# Tuning a Minibinder Against a Bacterial PhnB-like Protein

The starting design was a 67-residue minibinder, modelled with its second and third helices lying against a bacterial PhnB-like domain-containing protein. All structures and binding effects described here were computed, not measured.

Target sequence: MQGFPKVKTCLWFDDQALPAAEFYCSLIPDSRIDNVGRYPEGNGMAEPGKVLIVEFTLAGTPYQGLNGGPHFMLDEAVSISVSTQDQAETDRLWDALTADGGEESQCGWLKDRFGLSWQIVPKRSVELLSGPKAAQVWPALMQMRKIDIAALEAAAG

Starting design: MNLFEFWDELGKESTTEKQKEKYKEALPYFHAQATLFLQVSPYIEDEELKKEIENLIIKRIKEIYNS

Co-folded model of the target and the binder:
Amino acid sequence: MQGFPKVKTCLWFDDQALPAAEFYCSLIPDSRIDNVGRYPEGNGMAEPGKVLIVEFTLAGTPYQGLNGGPHFMLDEAVSISVSTQDQAETDRLWDALTADGGEESQCGWLKDRFGLSWQIVPKRSVELLSGPKAAQVWPALMQMRKIDIAALEAAAG
Amino acid sequence: MNLFEFWDELGKESTTEKQKEKYKEALPYFHAQATLFLQVSPYIEDEELKKEIENLIIKRIKEIYNS
């Protein structure tokens, strides 16, 4: 039986915490829904059975999605950063997360259809951006939304 | 001047409505580039290179702001 994590990150959603968590777990390896908390009979606040809280784990990190209503909105002050292995994984995550109302931002940033911000950052790009040719690599990065490893490699010469 | 001193000064200097609009327009670029710089800078041993990268970011943000 999975233990009770001492800390977890709570993400506020209007009412889409469960579909959001299911979506993220479908994209990130070693991820799962841990628990779905629902309003009980006679609660006086919402229709019984409606999802209030979703506990889930993304690659070993515990989260909680809260259906708190339209009172707060996620913004770029919080994000999930994914270190990707190659361009194929980068493209897969980028395409999935920006689909259906998601929005591209700059330099590997995006906001998904549920309002959560992500950074999709290939491990290779970090190596190039911190390597001896960084001064040539950074200007190429500055022109990108989704990070293109081959373009960064070419800039490095 | 480091990246965050630059950004703060630019914000203080953005007093007209047009300048405030340009400051807002530049924010996603500053945010993304500054985040990456903070993430990679511990792995850059060459202090001169770190400064060169900061200056490239500042230059890019100025281009957007003044466009």
């Amino acid at each position: 039986m999975q233990g009770f994590p001492k800390v977890k990150t709570c993400l506020w959603f209007d009412d889409q915490a469960l579909p959001a968590a299911e979506f993220y777990c479908s994209l990130i390896p070693d991820s799962r829904i841990d628990n779905v908390g629902r309003y009980p009979e006679g609660n006086g606040m919402a229709e019984p059975g409606k999802v209030l809280i979703v506990e889930f784990t993304l690659a070993g990190t515990p989260y909680q999605g809260l259906n708190g209503g339209p009172h707060f909105m996620l913004d770029e002050a919080v994000s999930i950063s994914v270190s990707t292995q190659d361009q194929a994984e980068t493209d897969r995550l980028w395409d999935a997360l920006t689909a259906d109302g998601g929005e591209e931002s700059q330099c590997g940033w995006l906001k998904d259809r549920f309002g959560l911000s992500w950074q999709i950052v290939p491990k290779r790009s970090v190596e190039l951006l911190s390597g001896p040719k960084a001064a040539q690599v950074w200007p190429a990065l500055m022109q990108m939304r989704k990070i293109d490893i081959a373009a960064l490699e070419a800039a490095a010469g | 001047m480091n990246l965050f001193e630059f950004w703060d000064e630019l914000g203080k200097e953005s007093t007209t409505e047009k300048q405030k609009e340009k400051y807002k327009e530049a924010l996603p670029y500053f945010h993304a580039q500054a985040t990456l710089f903070l993430q990679v800078s511990p792995y850059i041993e060459d202090e001169e290179l770190k400064k060169e990268i900061e200056n490239l970011i500042i230059k890019r943000i100025k281009e957007i702001y003044n466009s």

The binder's helix 2 crossed a set of target strands, with Y29, H31, A32 and T35 gathered around the target's Q106 and W109, and Q39 hydrogen-bonded to its Q119. The binder's L36, F37 and V40 reached a helical, hydrophobic patch around the target's L129 and W138. Helix 3 ran alongside, its L49, E52, I53, L56, I57 and R60 covering the target from A134 to M142.

Each trial edited the best design so far, called the incumbent.

## Trial 1: Y43->L

The binder's Y43, at the end of helix 2, only grazed the target's S130. With Y43->L, predicted binding improved over the starting design.

The leucine settled against S130, although the binder's V40 lost contact with the target's L129. A compact aliphatic side chain may have fitted this spot more easily than a long aromatic one. The edit was kept.

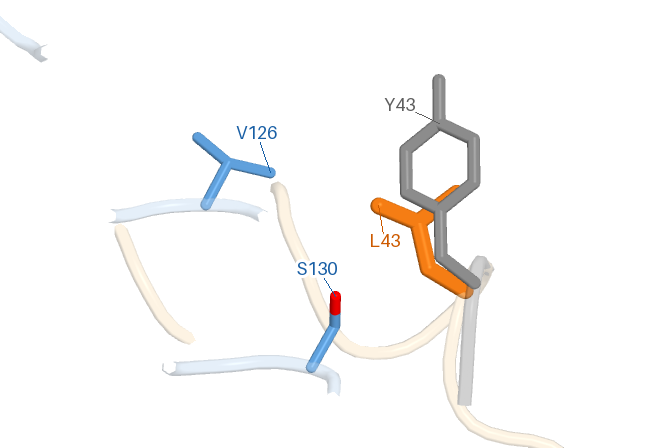
Y43->L beside the target's V126 and S130, with the old side chain in gray, the new one in orange and target residues in blue. In every panel, a dashed line is a polar contact in that particular model; only those that persist from model to model count as bonds in the text.

## Trial 2: L56->V

In helix 3, L56 rested on the target's A135 and P139. The takeaway for L56->V was that predicted binding deteriorated sharply.

The complex could not be modelled with confidence, leaving no new contacts to interpret. Valine is shorter than leucine and less suited to helices, and either property could have mattered. L56 stayed.

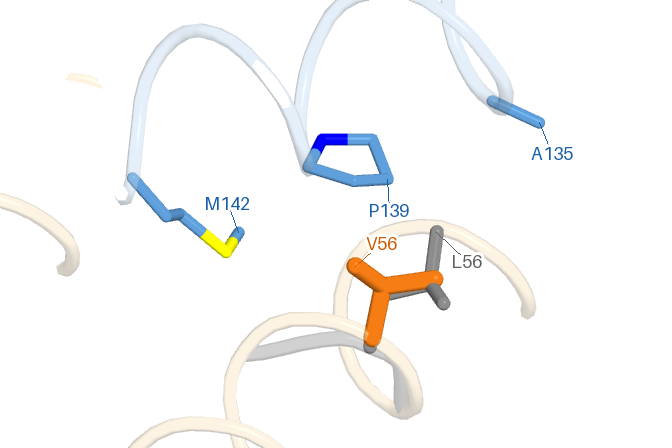
L56->V with the target's A135, P139 and M142.

## Trial 3: Q33->L

Q33, in helix 2, lay against the target's C107 and M142. The effect of Q33->L on predicted binding was strongly positive.

Leucine kept both partners and added the target's W138. Elsewhere, the binder's V40 picked up the target's L129 and S130, while its F37 and E52 let go of W138 and A135, respectively. Burying a polar amide among sulfur-containing and aromatic side chains is costly, so leucine was probably the better chemical match. It joined L43 in the incumbent.

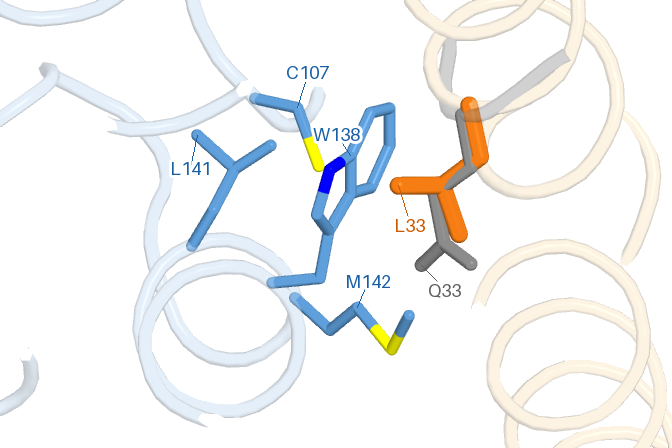
Q33->L among the target's C107, W138, L141 and M142.

## Trial 4: I57->W

The binder's I57 sat in helix 3, touching the target's W138 and M142. Judged against the incumbent, I57->W gave greatly diminished predicted binding.

No reliable arrangement of the two proteins emerged. One plausible reading is that tryptophan's double ring found no room beside two large target side chains. The edit was dropped.

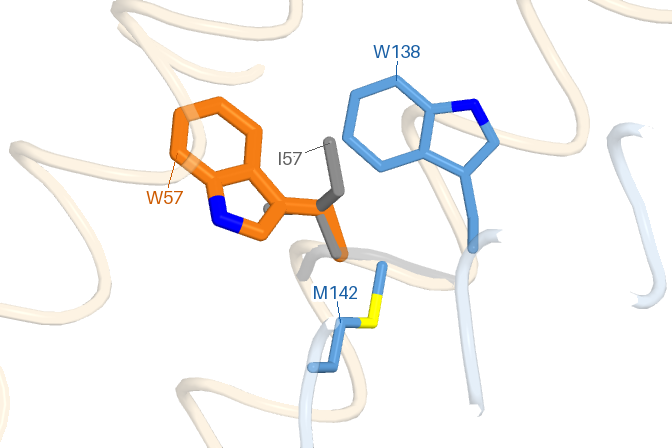
I57->W next to the target's W138 and M142.

## Trial 5: Y29->K

Y29, in helix 2, leaned on the target's Q106. With Y29->K, modelled binding deteriorated relative to the incumbent.

Lysine still touched Q106 and formed hydrogen bonds to it and to the target's M142 backbone, while the binder's E52 regained the target's A135. These gains did not explain the result. Perhaps the new bonds failed to repay the cost of immobilizing a flexible, charged side chain and stripping away its water. Tyrosine remained.

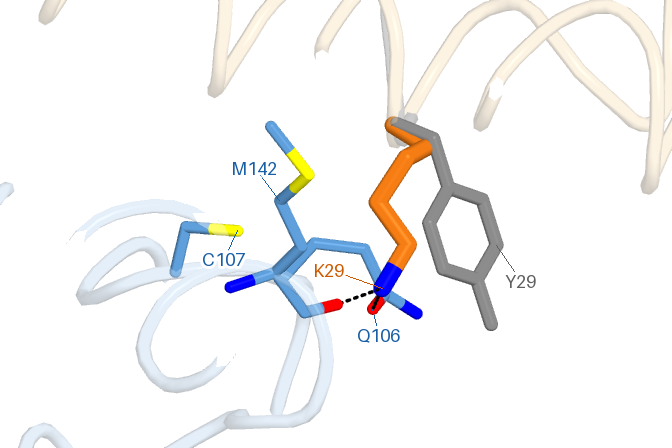
Y29->K with the target's Q106, C107 and M142.

## Trial 6: P28->L

P28, also in helix 2, brushed the target's S105 and Q106. For P28->L, the upshot was a large fall in predicted binding.

Leucine reached the target's W109, but its neighbors in the binder gave ground: H31 lost E76 and W109, and A32 lost Q106. Proline constrains the backbone, and it may have set a local shape that presented helix 2 to the target. The incumbent kept P28.

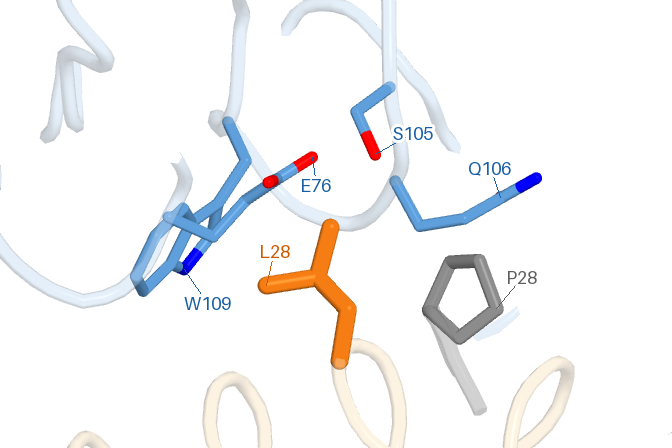
P28->L near the target's E76, S105, Q106 and W109.

## Trial 7: L49->M

In the incumbent, L49 of helix 3 contacted the target's A135. The effect of L49->M on computed binding was essentially neutral.

Methionine only skimmed the target's G131, P132 and A134, and the binder's L33 slipped off the target's W138. This end of helix 3 seemed to tolerate a flexible side chain of similar size, even loosely seated. The edit was not adopted.

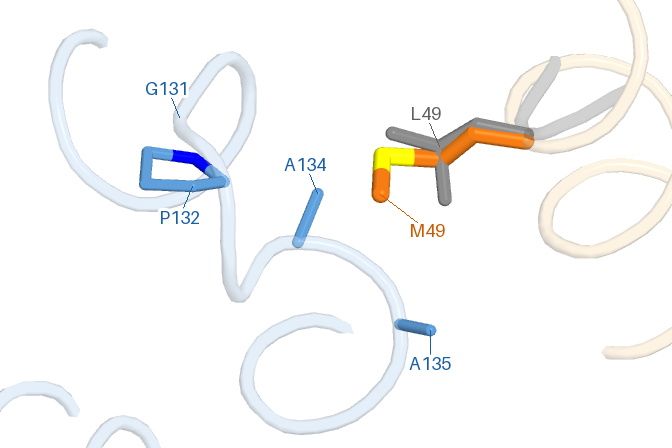
L49->M beside the target's G131, P132, A134 and A135.

## Trial 8: I57->E

The hydrophobic I57 of helix 3 spanned the target's W138 and M142. Compared with the incumbent, I57->E was predicted to bind far more weakly.

Glutamate held on to M142 alone. The binder's L33 also lost W138, although F37 regained it and E52 regained the target's A135. The likely problem was a negative charge pressed against a nonpolar surface with nothing to balance it. Isoleucine stayed.

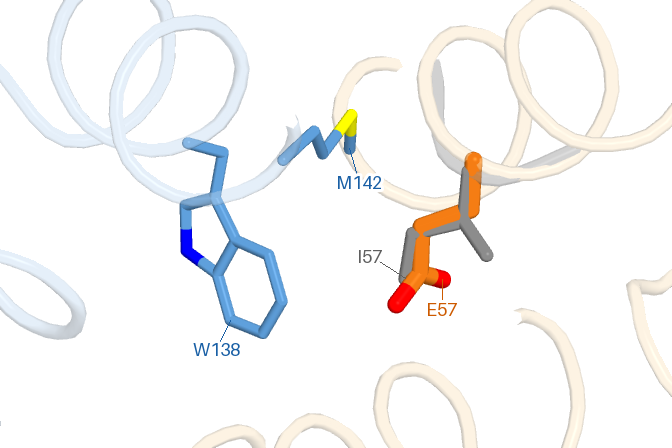
I57->E with the target's W138 and M142.

## Trial 9: L49->F

Near the start of helix 3, L49 still lay on the target's A135. With L49->F, predicted binding fell below the incumbent's.

The ring touched both A134 and A135 of the target, so lost contact was not the explanation. Since methionine had been tolerated, the rigidity and width of phenylalanine may have been the trouble. The edit was discarded.

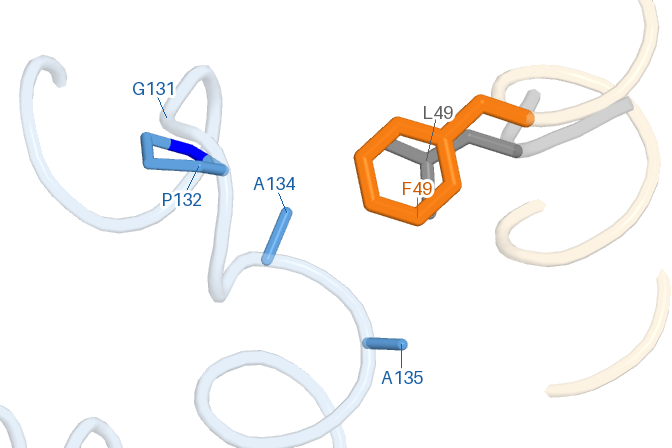
L49->F alongside the target's G131, P132, A134 and A135.

## Trial 10: L38->A

L38, in helix 2, made no lasting contact with the target. The takeaway for L38->A was that predicted binding improved.

Alanine made no lasting contact either, so the interface offered no direct explanation. A small, helix-friendly residue might have let the binder's own helices settle differently. The edit was carried forward with L33 and L43.

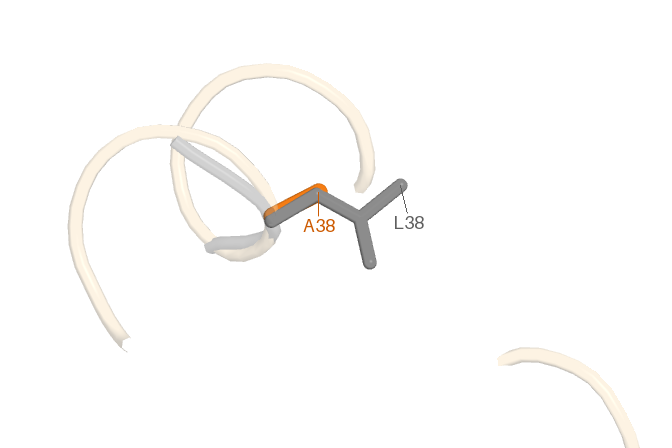
L38->A, with no target residue close enough to be drawn.

## Trial 11: I57->V

In the new incumbent, I57 continued to press on the target's W138 and M142. The predicted effect of I57->V on binding was about neutral.

Valine preserved both contacts, though the binder's L49 came away from the target's A135. Set beside tryptophan and glutamate, this suggested that position 57 needed a modestly sized hydrophobic group and could spare one carbon. The incumbent was unchanged.

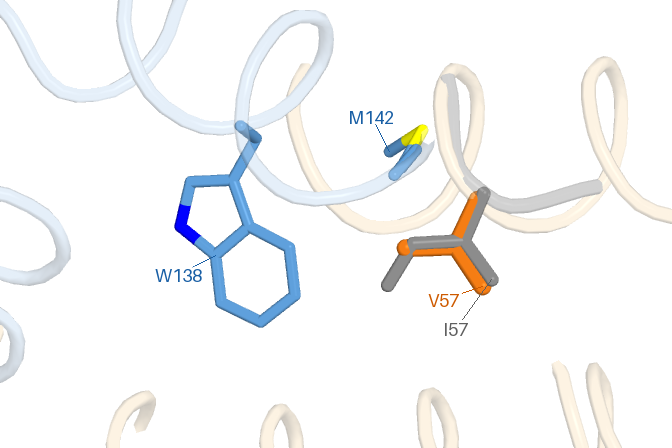
I57->V beside the target's W138 and M142.

## Trial 12: I53->L

One turn earlier in helix 3, I53 rested against the target's W138. Judged against the incumbent, I53->L brought no real change in modelled binding.

Leucine kept W138 and added the target's A134 and A135, while the binder's L49 lost A135. The two isomers probably covered the same patch about equally well, with contacts shifting between neighbors. I53 was retained.

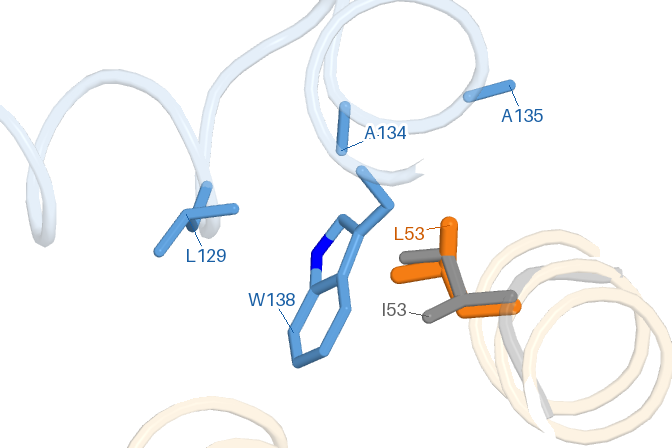
I53->L among the target's L129, A134, A135 and W138.

## Trial 13: P28->L

This edit returned on an incumbent that now carried A38, with P28 still lightly touching the target's S105 and Q106. With P28->L, predicted binding deteriorated, though less steeply than before.

This time leucine merely grazed the target's E76 and S105. The binder's A32 lost the target's C107, and its Q39 and R60 lost their hydrogen bonds to Q119 and Q143, while its E52 gained A135. Both attempts disturbed contacts beyond the edited site, consistent with proline helping to position the helix. It stayed.

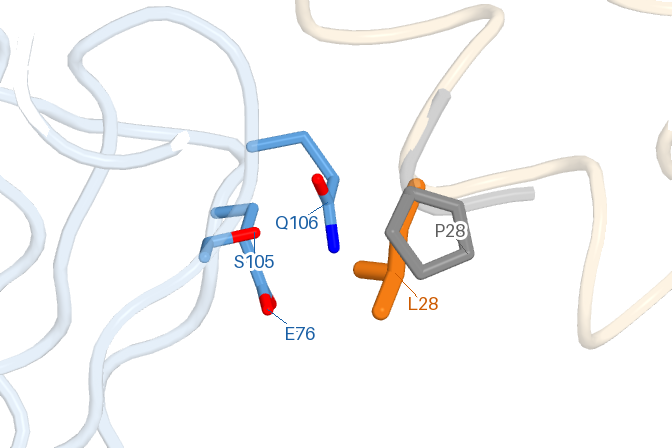
P28->L with the target's E76, S105 and Q106.

## Trial 14: I53->W

The binder's I53, midway along helix 3, had the target's W138 as its partner. For I53->W, the upshot was much weaker predicted binding.

Tryptophan touched the target's S130, A134 and W138, and the binder's L49 lost the target's A135. Given that leucine was tolerated, the much larger ring probably crowded helix 3 out of its preferred seat despite reaching more surface. The edit was rejected.

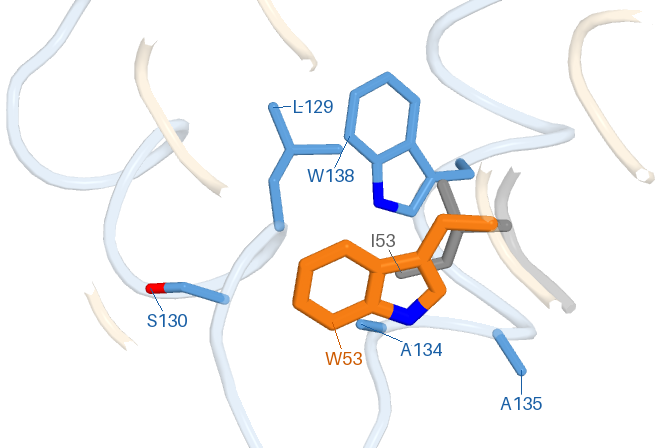
I53->W amid the target's L129, S130, A134, A135 and W138.

## Trial 15: H31->L

H31, in helix 2, lay against the target's E76 and W109 and hydrogen-bonded to the E76 backbone. The effect of H31->L on predicted binding was roughly neutral.

Leucine touched both residues but could not form that bond. The binder's A32 also lost the target's Q106, and its Q39 lost the bond to Q119. Covering this surface may have mattered more than the polar link. Histidine remained.

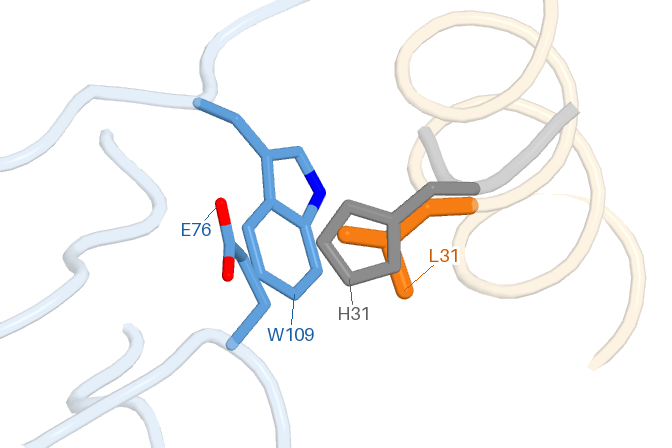
H31->L next to the target's E76 and W109.

## Trial 16: Q39->V

Q39, further along helix 2, formed a hydrogen bond with the target's Q119. Relative to the incumbent, Q39->V left computed binding about the same.

Valine found no consistent partner, while the binder's R60 gained a hydrogen bond to the target's M142 backbone. Either the Q119 bond contributed little or the new one offset its loss. The edit was not kept.

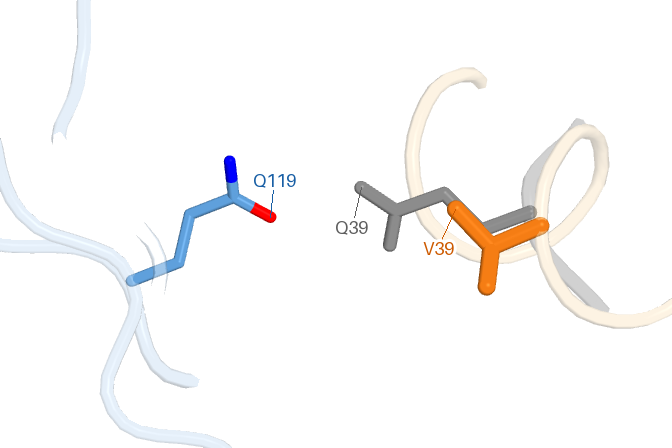
Q39->V near the target's Q119.

## The final design

The best design came from trial 10 and carried Q33->L + L38->A + Y43->L. It was predicted to bind far better than the start, with a confidently modelled interface.

Final sequence: MNLFEFWDELGKESTTEKQKEKYKEALPYFHALATLFAQVSPLIEDEELKKEIENLIIKRIKEIYNS

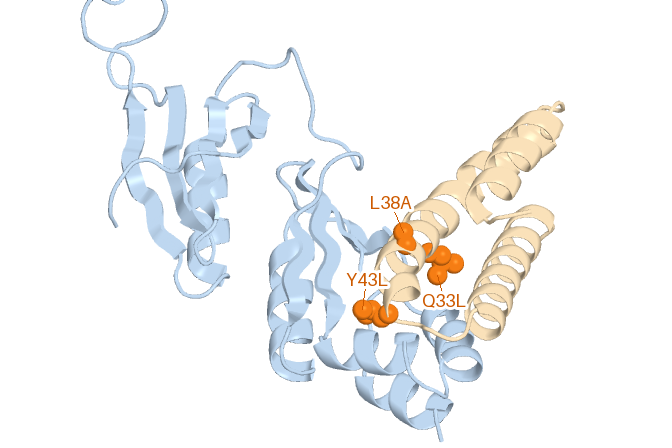
The whole final complex, with the target in pale blue, the binder in pale orange and the side chains that differ from the start as orange spheres.

## What this target wants

The predictions favored aliphatic side chains of moderate size around the target's W138 and M142. The binder's L33, L36, V40, I53, L56 and I57 carried this hydrophobic center, together with the aromatic F37. The largest predicted gain came from replacing glutamine with leucine at position 33. Leucine was also preferred to tyrosine at 43, facing the target's S130, and to valine at 56. Position 53 accepted isoleucine or leucine, 57 isoleucine or valine, and 49 leucine or methionine.

Over the target's Q106, C107 and W109, the binder's Y29, H31, A32 and T35 formed a second patch. The predictions favored tyrosine over lysine at 29, proline over leucine at 28 and, away from direct contact, alanine over leucine at 38. The hydrogen bonds from H31 and Q39 each appeared dispensable.

The changes to avoid, by these predictions, were bulky aromatics at binder positions 49, 53 and 57, a negative charge at 57 and a trim to valine at 56. Extra contacts or hydrogen bonds did not guarantee better predicted binding, and a side chain whose size and polarity matched the surface was the safer choice.